The starting design is a 67-residue minibinder that lays two helices against its target, a Mov34/MPN/PAD-1 family protein from Chloroflexota. Every structure and every change in binding described here is computed, not measured.

Target sequence: MNLYIETALYRQITAHLCAAYPKEAAGLLLGNAADGSWHATRMLPLTNKFAHAEQYHRYLITAEDMLEGEDHAATFGLDVVGVFHSHPDSAPQPSDYDCQHALPWYLYLIVSIAAGEPAGARAWQLREDRSDFNEAVLAIGPAVPARPNSSTFE

Starting binder: MEKLTDEEKHEIALIGQKQFEKLHPGDRKKMRKFMAKLFRALVLQEVKVVNGELLLLDKDGNYYIPQ

In silico complex, binder last:
Amino acid sequence: MNLYIETALYRQITAHLCAAYPKEAAGLLLGNAADGSWHATRMLPLTNKFAHAEQYHRYLITAEDMLEGEDHAATFGLDVVGVFHSHPDSAPQPSDYDCQHALPWYLYLIVSIAAGEPAGARAWQLREDRSDFNEAVLAIGPAVPARPNSSTFE
Amino acid sequence: MEKLTDEEKHEIALIGQKQFEKLHPGDRKKMRKFMAKLFRALVLQEVKVVNGELLLLDKDGNYYIPQ
């Protein structure tokens, strides 16, 4: 399982996450499947809705957020393919909270923010039985050529 | 109609995902389309769970098991 992210998109993601440091921040990865891989080409930043004291170790993505994400993705011919969030001053590995709240088919990008700076990222997918996450291969690289134009003839 | 809490919506989403995966094992394209439909139904309060099974409300006011 692979998640591909363009460098420019990754910088947008980390900028959003660093701006919230030392609080956890989150957002949605928008893209599609191509050649057995997931390609994230856009992001939708989300607001952490927990009380301020809990925002240091929790984030909340609601059904309303997911619906907004799907509607937004559709305007670009994309899908919601995953979730990203930060781990302030801790490793980019899933917590018990992440395991309890993840949905299995989505990819989870976790970015460590150490002392306000990005300190590594890992991609994860929850096992179907919800027992643990499997690590996905994360690739951050140059822009991929644009997909073929869709026809406007119906 | 009582509003579902965010936690209740999440639990219903998990039920629906598991149910739909059994119907269409490994079909990520169908699953993504279904989950988009399910999140919309959750926001609109157009869902219920009966005996551990997700039902969706159609435009005629009838609850049905997603196919």

The binder's first helix runs along target loops bearing His101, Leu103, Pro104, Trp105 and Arg130. Its second crosses the target helix bearing Ala63, Met66 and Leu67. Salt bridges link binder Lys9, Arg32 and Arg40 to target Glu64, Asp79 and Asp71, respectively. Each candidate is made from, and compared with, the best design so far, which we call the template.

We begin on the second helix, with alanine in place of Arg32, the partner of target Asp79, and glutamine in place of Phe39, which rests on target Ala63, Met66 and Leu67. This pair, applied to the binder, yields a looser predicted binder. Ala32 touches the target's Asp79 and Trp105 without a salt bridge, and Gln39 keeps only Met66. A polar amide probably suits this hydrophobic patch poorly, though the two effects are not separated.

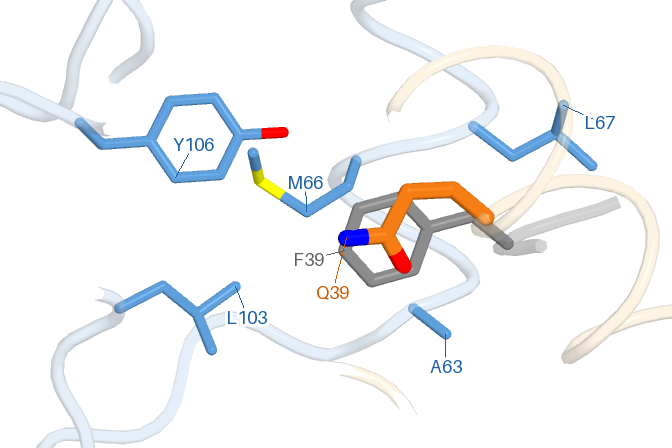
Glutamine in place of Phe39 near target Met66 and Leu67, with the old side chain gray, the new one orange and target residues blue. These views use one predicted model apiece and draw its polar contacts as dashes; the description keeps to bonds found in a majority of the models.

Next come lysine in place of Leu14, which lies against target Leu103 and Arg130, and asparagine in place of Ala36, which touches target Glu70. Here is what they do: they lower predicted affinity. Asn36 still meets Glu70. Lys14 hydrogen-bonds to the backbone of target Gln100, but leaves Leu103 and brings a positive charge near Arg130, plausibly a poor trade.

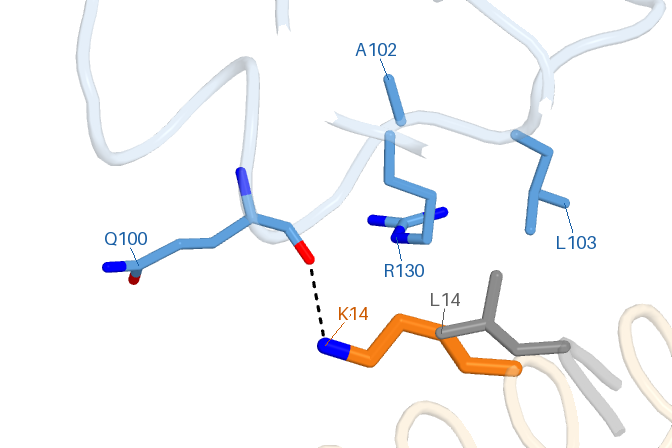
Lysine in place of Leu14, with target Gln100, Leu103 and Arg130.

Now take leucine in place of Arg28, which leans on target Trp38, and asparagine in place of Arg40, which covers target Leu67 and pairs with Asp71. If we introduce both, we see much looser predicted binding. No reliable pose emerges, so there are no new contacts to read. Asparagine is short and neutral, making the loss of the salt bridge one possible cause.

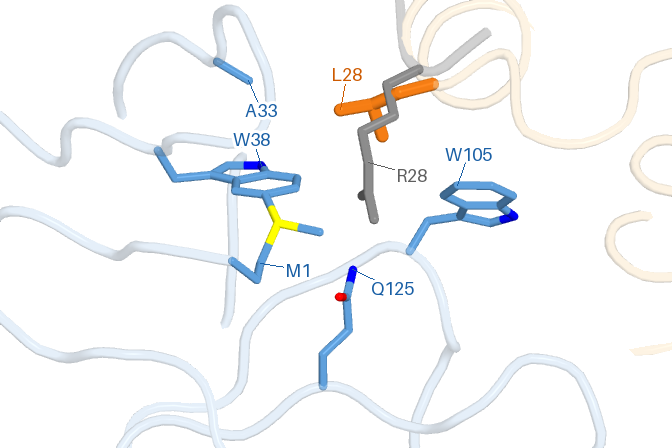
Leucine in place of Arg28, with target Ala33, Trp38 and Trp105.

Another candidate has methionine in place of Gln17, on the first helix against target Pro104 and Trp105, and alanine in place of Arg28, the neighbor of target Trp38. The combination is expected to improve binding, and it becomes the template. Met17 keeps glutamine's contacts and adds target Leu103, while Ala28 touches Trp105. A flexible nonpolar side chain seems well matched to this hydrophobic loop, although shortening residue 28 may contribute too.

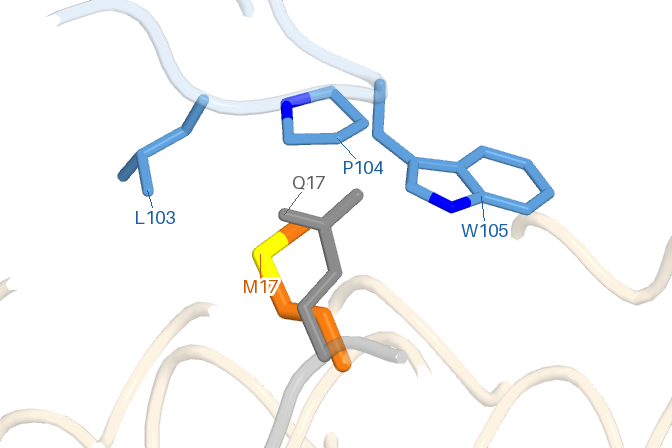
Methionine in place of Gln17, with target Leu103, Pro104 and Trp105.

Consider lysine in place of Ala36, beside target Glu70, together with isoleucine in place of Leu42, which sits on target Ala63. Applied to the template, these yield a binder predicted to be about equivalent, and they are not kept. Lys36 forms a salt bridge with target Asp79, while Ile42 only grazes Ala63. A gain and a loss may cancel, or neither may matter much.

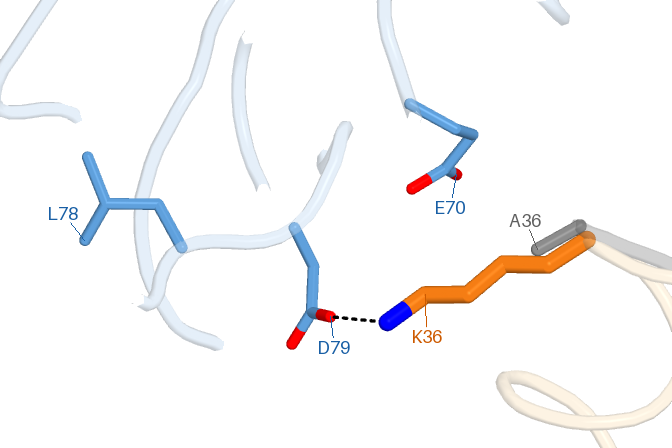
Lysine in place of Ala36, with target Glu70, Leu78 and Asp79.

We turn to serine in place of Glu21, which lies against the like-charged target Glu128, and glycine in place of Arg40, the partner of target Leu67 and Asp71. Their effect is to lower predicted affinity. Ser21 touches target Trp105, while Gly40 hardly reaches Leu67 and has no salt bridge. Any relief of repulsion at 21 is probably outweighed at 40, where glycine may also loosen the helix.

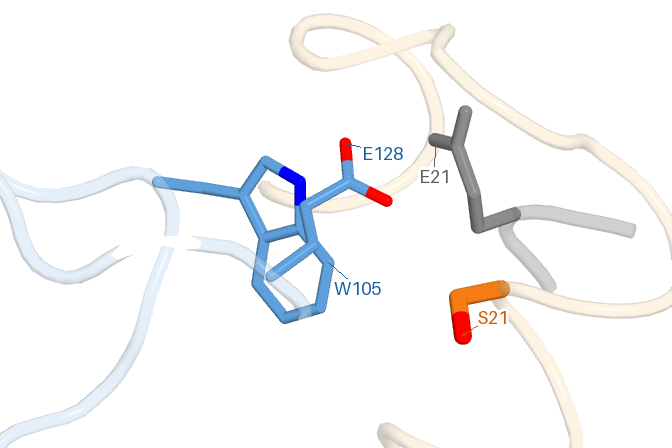
Serine in place of Glu21, with target Trp105 and Glu128.

The next mutations are phenylalanine in place of His10, which contacts target His101 and Leu103, and isoleucine in place of Phe39, which in this template reaches target Ala63, Met66, Leu67, Leu103 and Tyr106. If we introduce them, we see tighter predicted binding, and this becomes the template. Phe10 extends its contacts to target Ala102 and Arg130, whereas Ile39 keeps just Met66 and Leu67. Broader packing at 10 may supply the gain, but we cannot divide the credit. Unlike the earlier glutamine, isoleucine keeps position 39 hydrophobic.

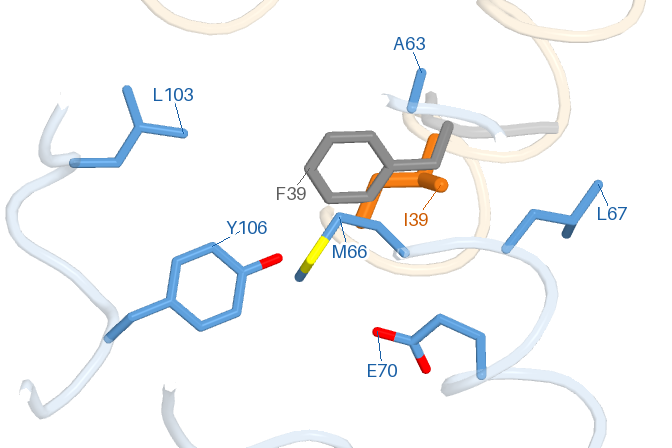
Isoleucine in place of Phe39, with target Ala63, Met66, Leu67, Leu103 and Tyr106.

On the first helix, take glutamine in place of Met17, now against target Leu103 and Trp105, and asparagine in place of Glu21, near target Trp105 and Glu128. These are expected to weaken binding. Asn21 hydrogen-bonds to Glu128, and Gln17 touches target Pro104 and Trp105 but lets go of Leu103. This fits the idea that nonpolar contact at 17 is worth more than a polar bond at 21.

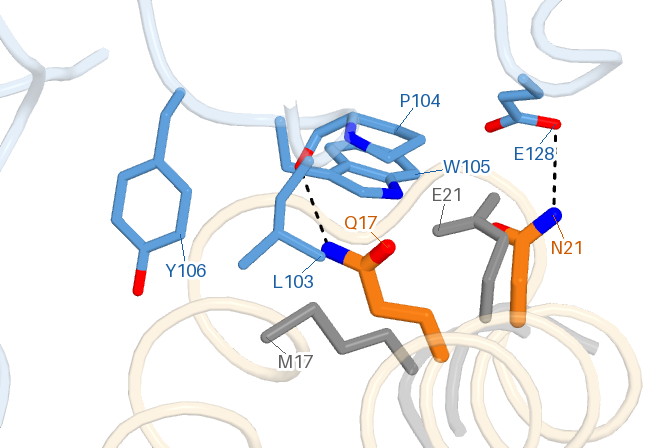
Glutamine in place of Met17 and asparagine in place of Glu21, with target Leu103, Pro104, Trp105 and Glu128.

A single mutation follows: alanine in place of Val43, which sits on the second helix against target Ala63, Glu64 and Leu67. Applied to the template, it yields a far looser predicted binder. Ala43 touches the same residues, so the identity of its neighbors does not explain the drop. Most likely valine's branched side chain fills space that a methyl group leaves empty.

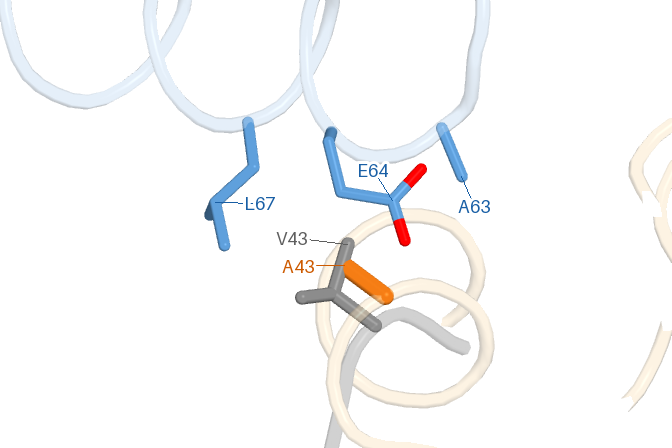
Alanine in place of Val43, with target Ala63, Glu64 and Leu67.

Now we combine serine in place of Asp6, which touches target Thr62 near the like-charged Glu64, with aspartate in place of Arg40, over target Leu67 and Asp71. Here is what that does: it sharply lowers predicted affinity. The binder cannot be placed with confidence. Aspartate would face Asp71 with the same charge, a likely source of trouble that obscures whatever serine does.

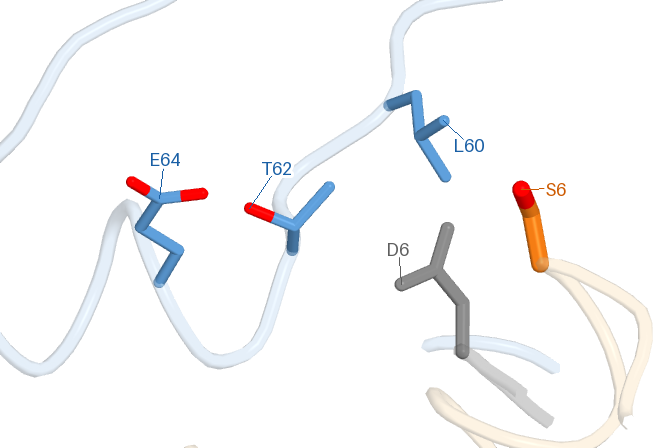
Serine in place of Asp6, with target Leu60, Thr62 and Glu64.

Next is tyrosine in place of both Arg32 and Arg40. In the template, Arg32 touches target Asp79 and hydrogen-bonds to the backbone of Trp105, while Arg40 engages target Leu67 and Asp71. If we introduce the two rings, we see far looser predicted binding. Again the pose is uncertain. Tyrosine is bulky and uncharged, so both poor fit and the lost pairing with Asp71 are possible reasons.

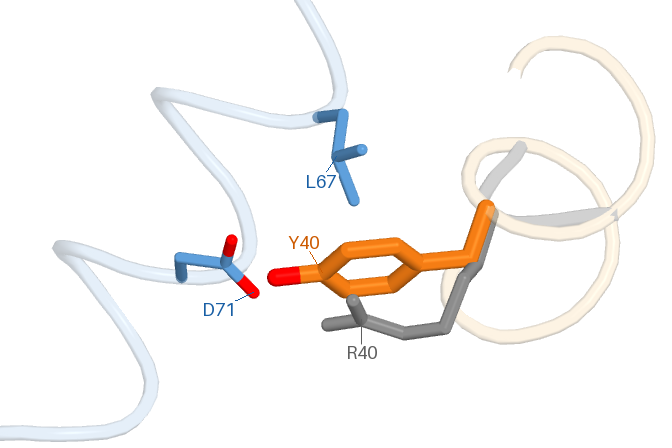
Tyrosine in place of Arg40, laid onto the template's pose, with target Leu67 and Asp71.

Take arginine in place of Ala36, the small residue facing target Glu70. On its own, this mutation is expected to weaken binding. Arg36 forms salt bridges with target Glu70 and Asp79, yet binder Arg32 loses its backbone hydrogen bond to target Trp105, and binder Glu21 also leaves that tryptophan. The long side chain may disturb its surroundings by more than the exposed salt bridges repay.

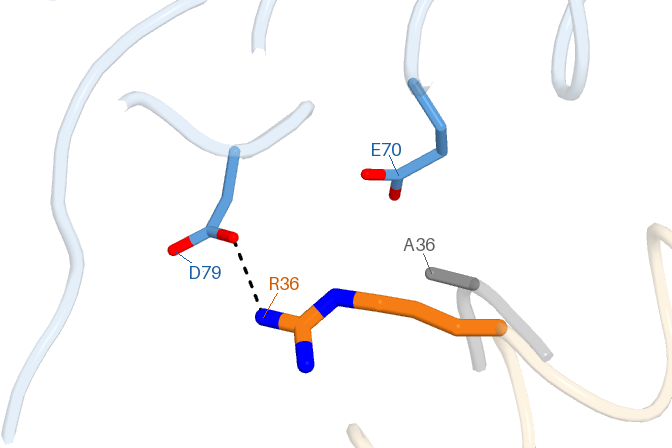
Arginine in place of Ala36, with target Glu70 and Asp79.

Another pair is tyrosine in place of Asp6, by target Thr62 and Glu64, and leucine in place of Glu21, by target Trp105 and Glu128. Applied to the template, it yields a looser predicted binder. Tyr6 reaches target Leu60, Thr62 and His101, and Leu21 lies on Glu128. Elsewhere, contacts are both gained and lost, with binder Phe10 leaving target Ala102. Removing like charges might have seemed helpful, and the contacts offer no clear explanation.

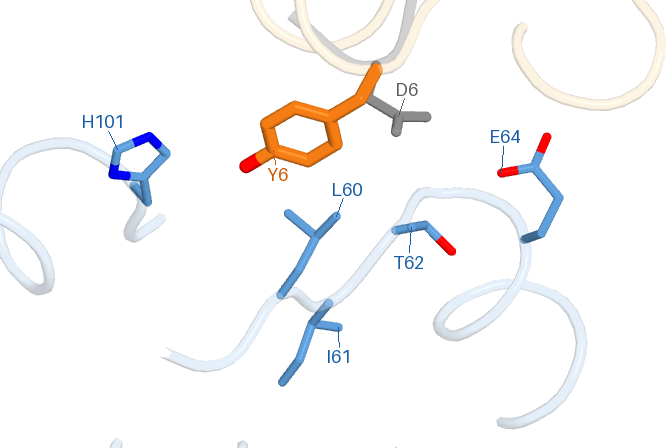
Tyrosine in place of Asp6, with target Leu60, Thr62, Glu64 and His101.

We move to phenylalanine in place of Met17, on target Leu103 and Trp105, and lysine in place of Arg40, on target Leu67 and Asp71. Together they greatly lower predicted affinity. Phe17 meets target Pro104, Trp105 and Glu128 but misses Leu103, and binder Met35 loses Trp105. Lys40 retains Leu67 but makes no salt bridge with Asp71. Positive charge alone may not replace arginine's reach and geometry, though the rigid ring at 17 could share the blame.

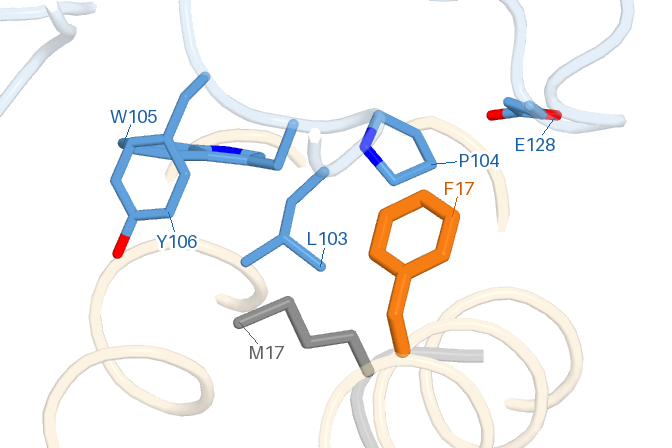
Phenylalanine in place of Met17, with target Leu103, Pro104, Trp105 and Glu128.

Now we revisit alanine in place of Arg32, this time alone, where the arginine touches target Asp79 and bonds to the backbone of Trp105. If we introduce it, we see tighter predicted binding, and it becomes the template. Ala32 packs against both residues. Binder Ala28 gains target Ala33 and Trp38, and binder Met17 gains target Tyr106, although binder Glu21 and Met35 leave Trp105. A small side chain may let the helix settle more snugly. This also casts suspicion on Gln39 in the first candidate, though the template has changed since then.

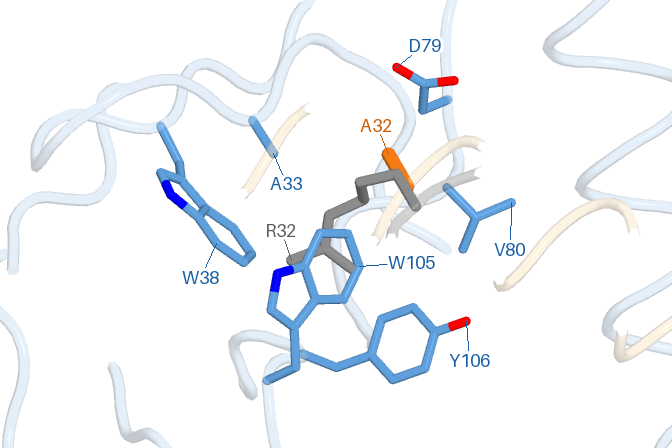
Alanine in place of Arg32, with target Trp38, Asp79, Trp105 and Tyr106.

Consider aspartate in place of Glu7, which has no persistent contact with the target, and leucine in place of Arg40, the partner of target Leu67 and Asp71. These are expected to weaken binding greatly, and no dependable pose is found. Because the mutation at 7 is conservative and removes no steady contact, suspicion falls on leucine, which cannot pair with Asp71.

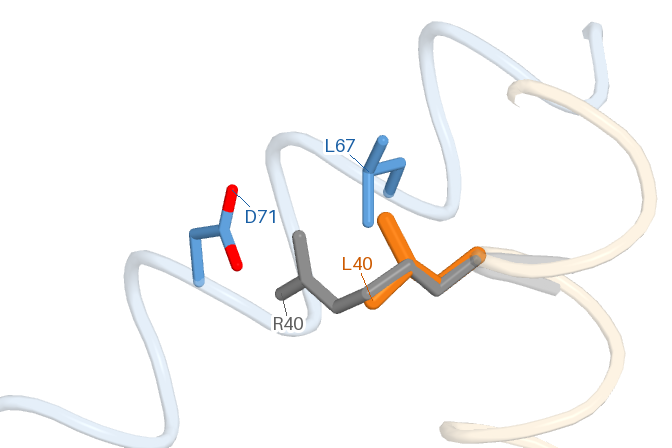
Leucine in place of Arg40, laid onto the template's pose, with target Leu67 and Asp71.

The best design is therefore the template carrying Phe10, Met17, Ala28, Ala32 and Ile39. It is predicted to bind far better than the start, with a confidently modelled interface.

Final binder: MEKLTDEEKFEIALIGMKQFEKLHPGDAKKMAKFMAKLIRALVLQEVKVVNGELLLLDKDGNYYIPQ

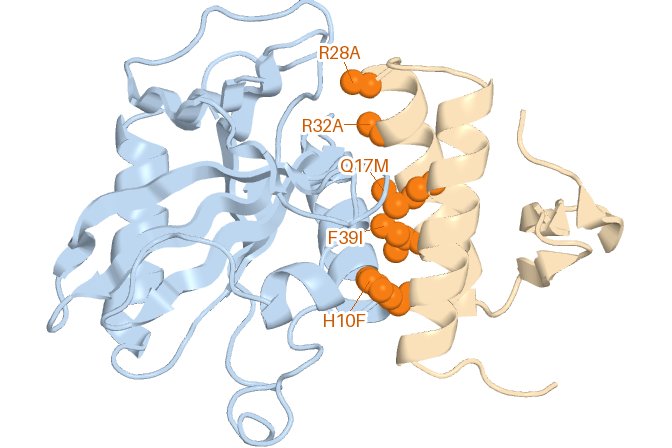
The final complex, with the target pale blue, the binder pale orange and the side chains that differ from the start as orange spheres.

What does this target want? On the binder's first helix, the predictions favor nonpolar side chains over the target's loop around Leu103: phenylalanine at 10, leucine at 14 and flexible methionine at 17. On the second helix, they favor hydrophobic isoleucine at 39 against target Met66 and Leu67, valine at 43, and arginine at 40 to cover target Leu67 and pair with Asp71. Small residues are favored at 28, 32 and 36, where the binder passes target Trp38, Trp105, Asp79 and Glu70.

The predictions argue against shrinking Val43, putting arginine at 36, or placing polar groups at 14, 17 and 39. Every candidate lacking Arg40 fares worse, although each carries a second mutation. Indeed, only the preferences for Ala32, Ala36 and Val43 rest on single mutations. No candidate that removes the like charges at binder positions 6 or 21 comes out ahead, so close nonpolar fit and a well-placed arginine appear to matter more here than matching every charge.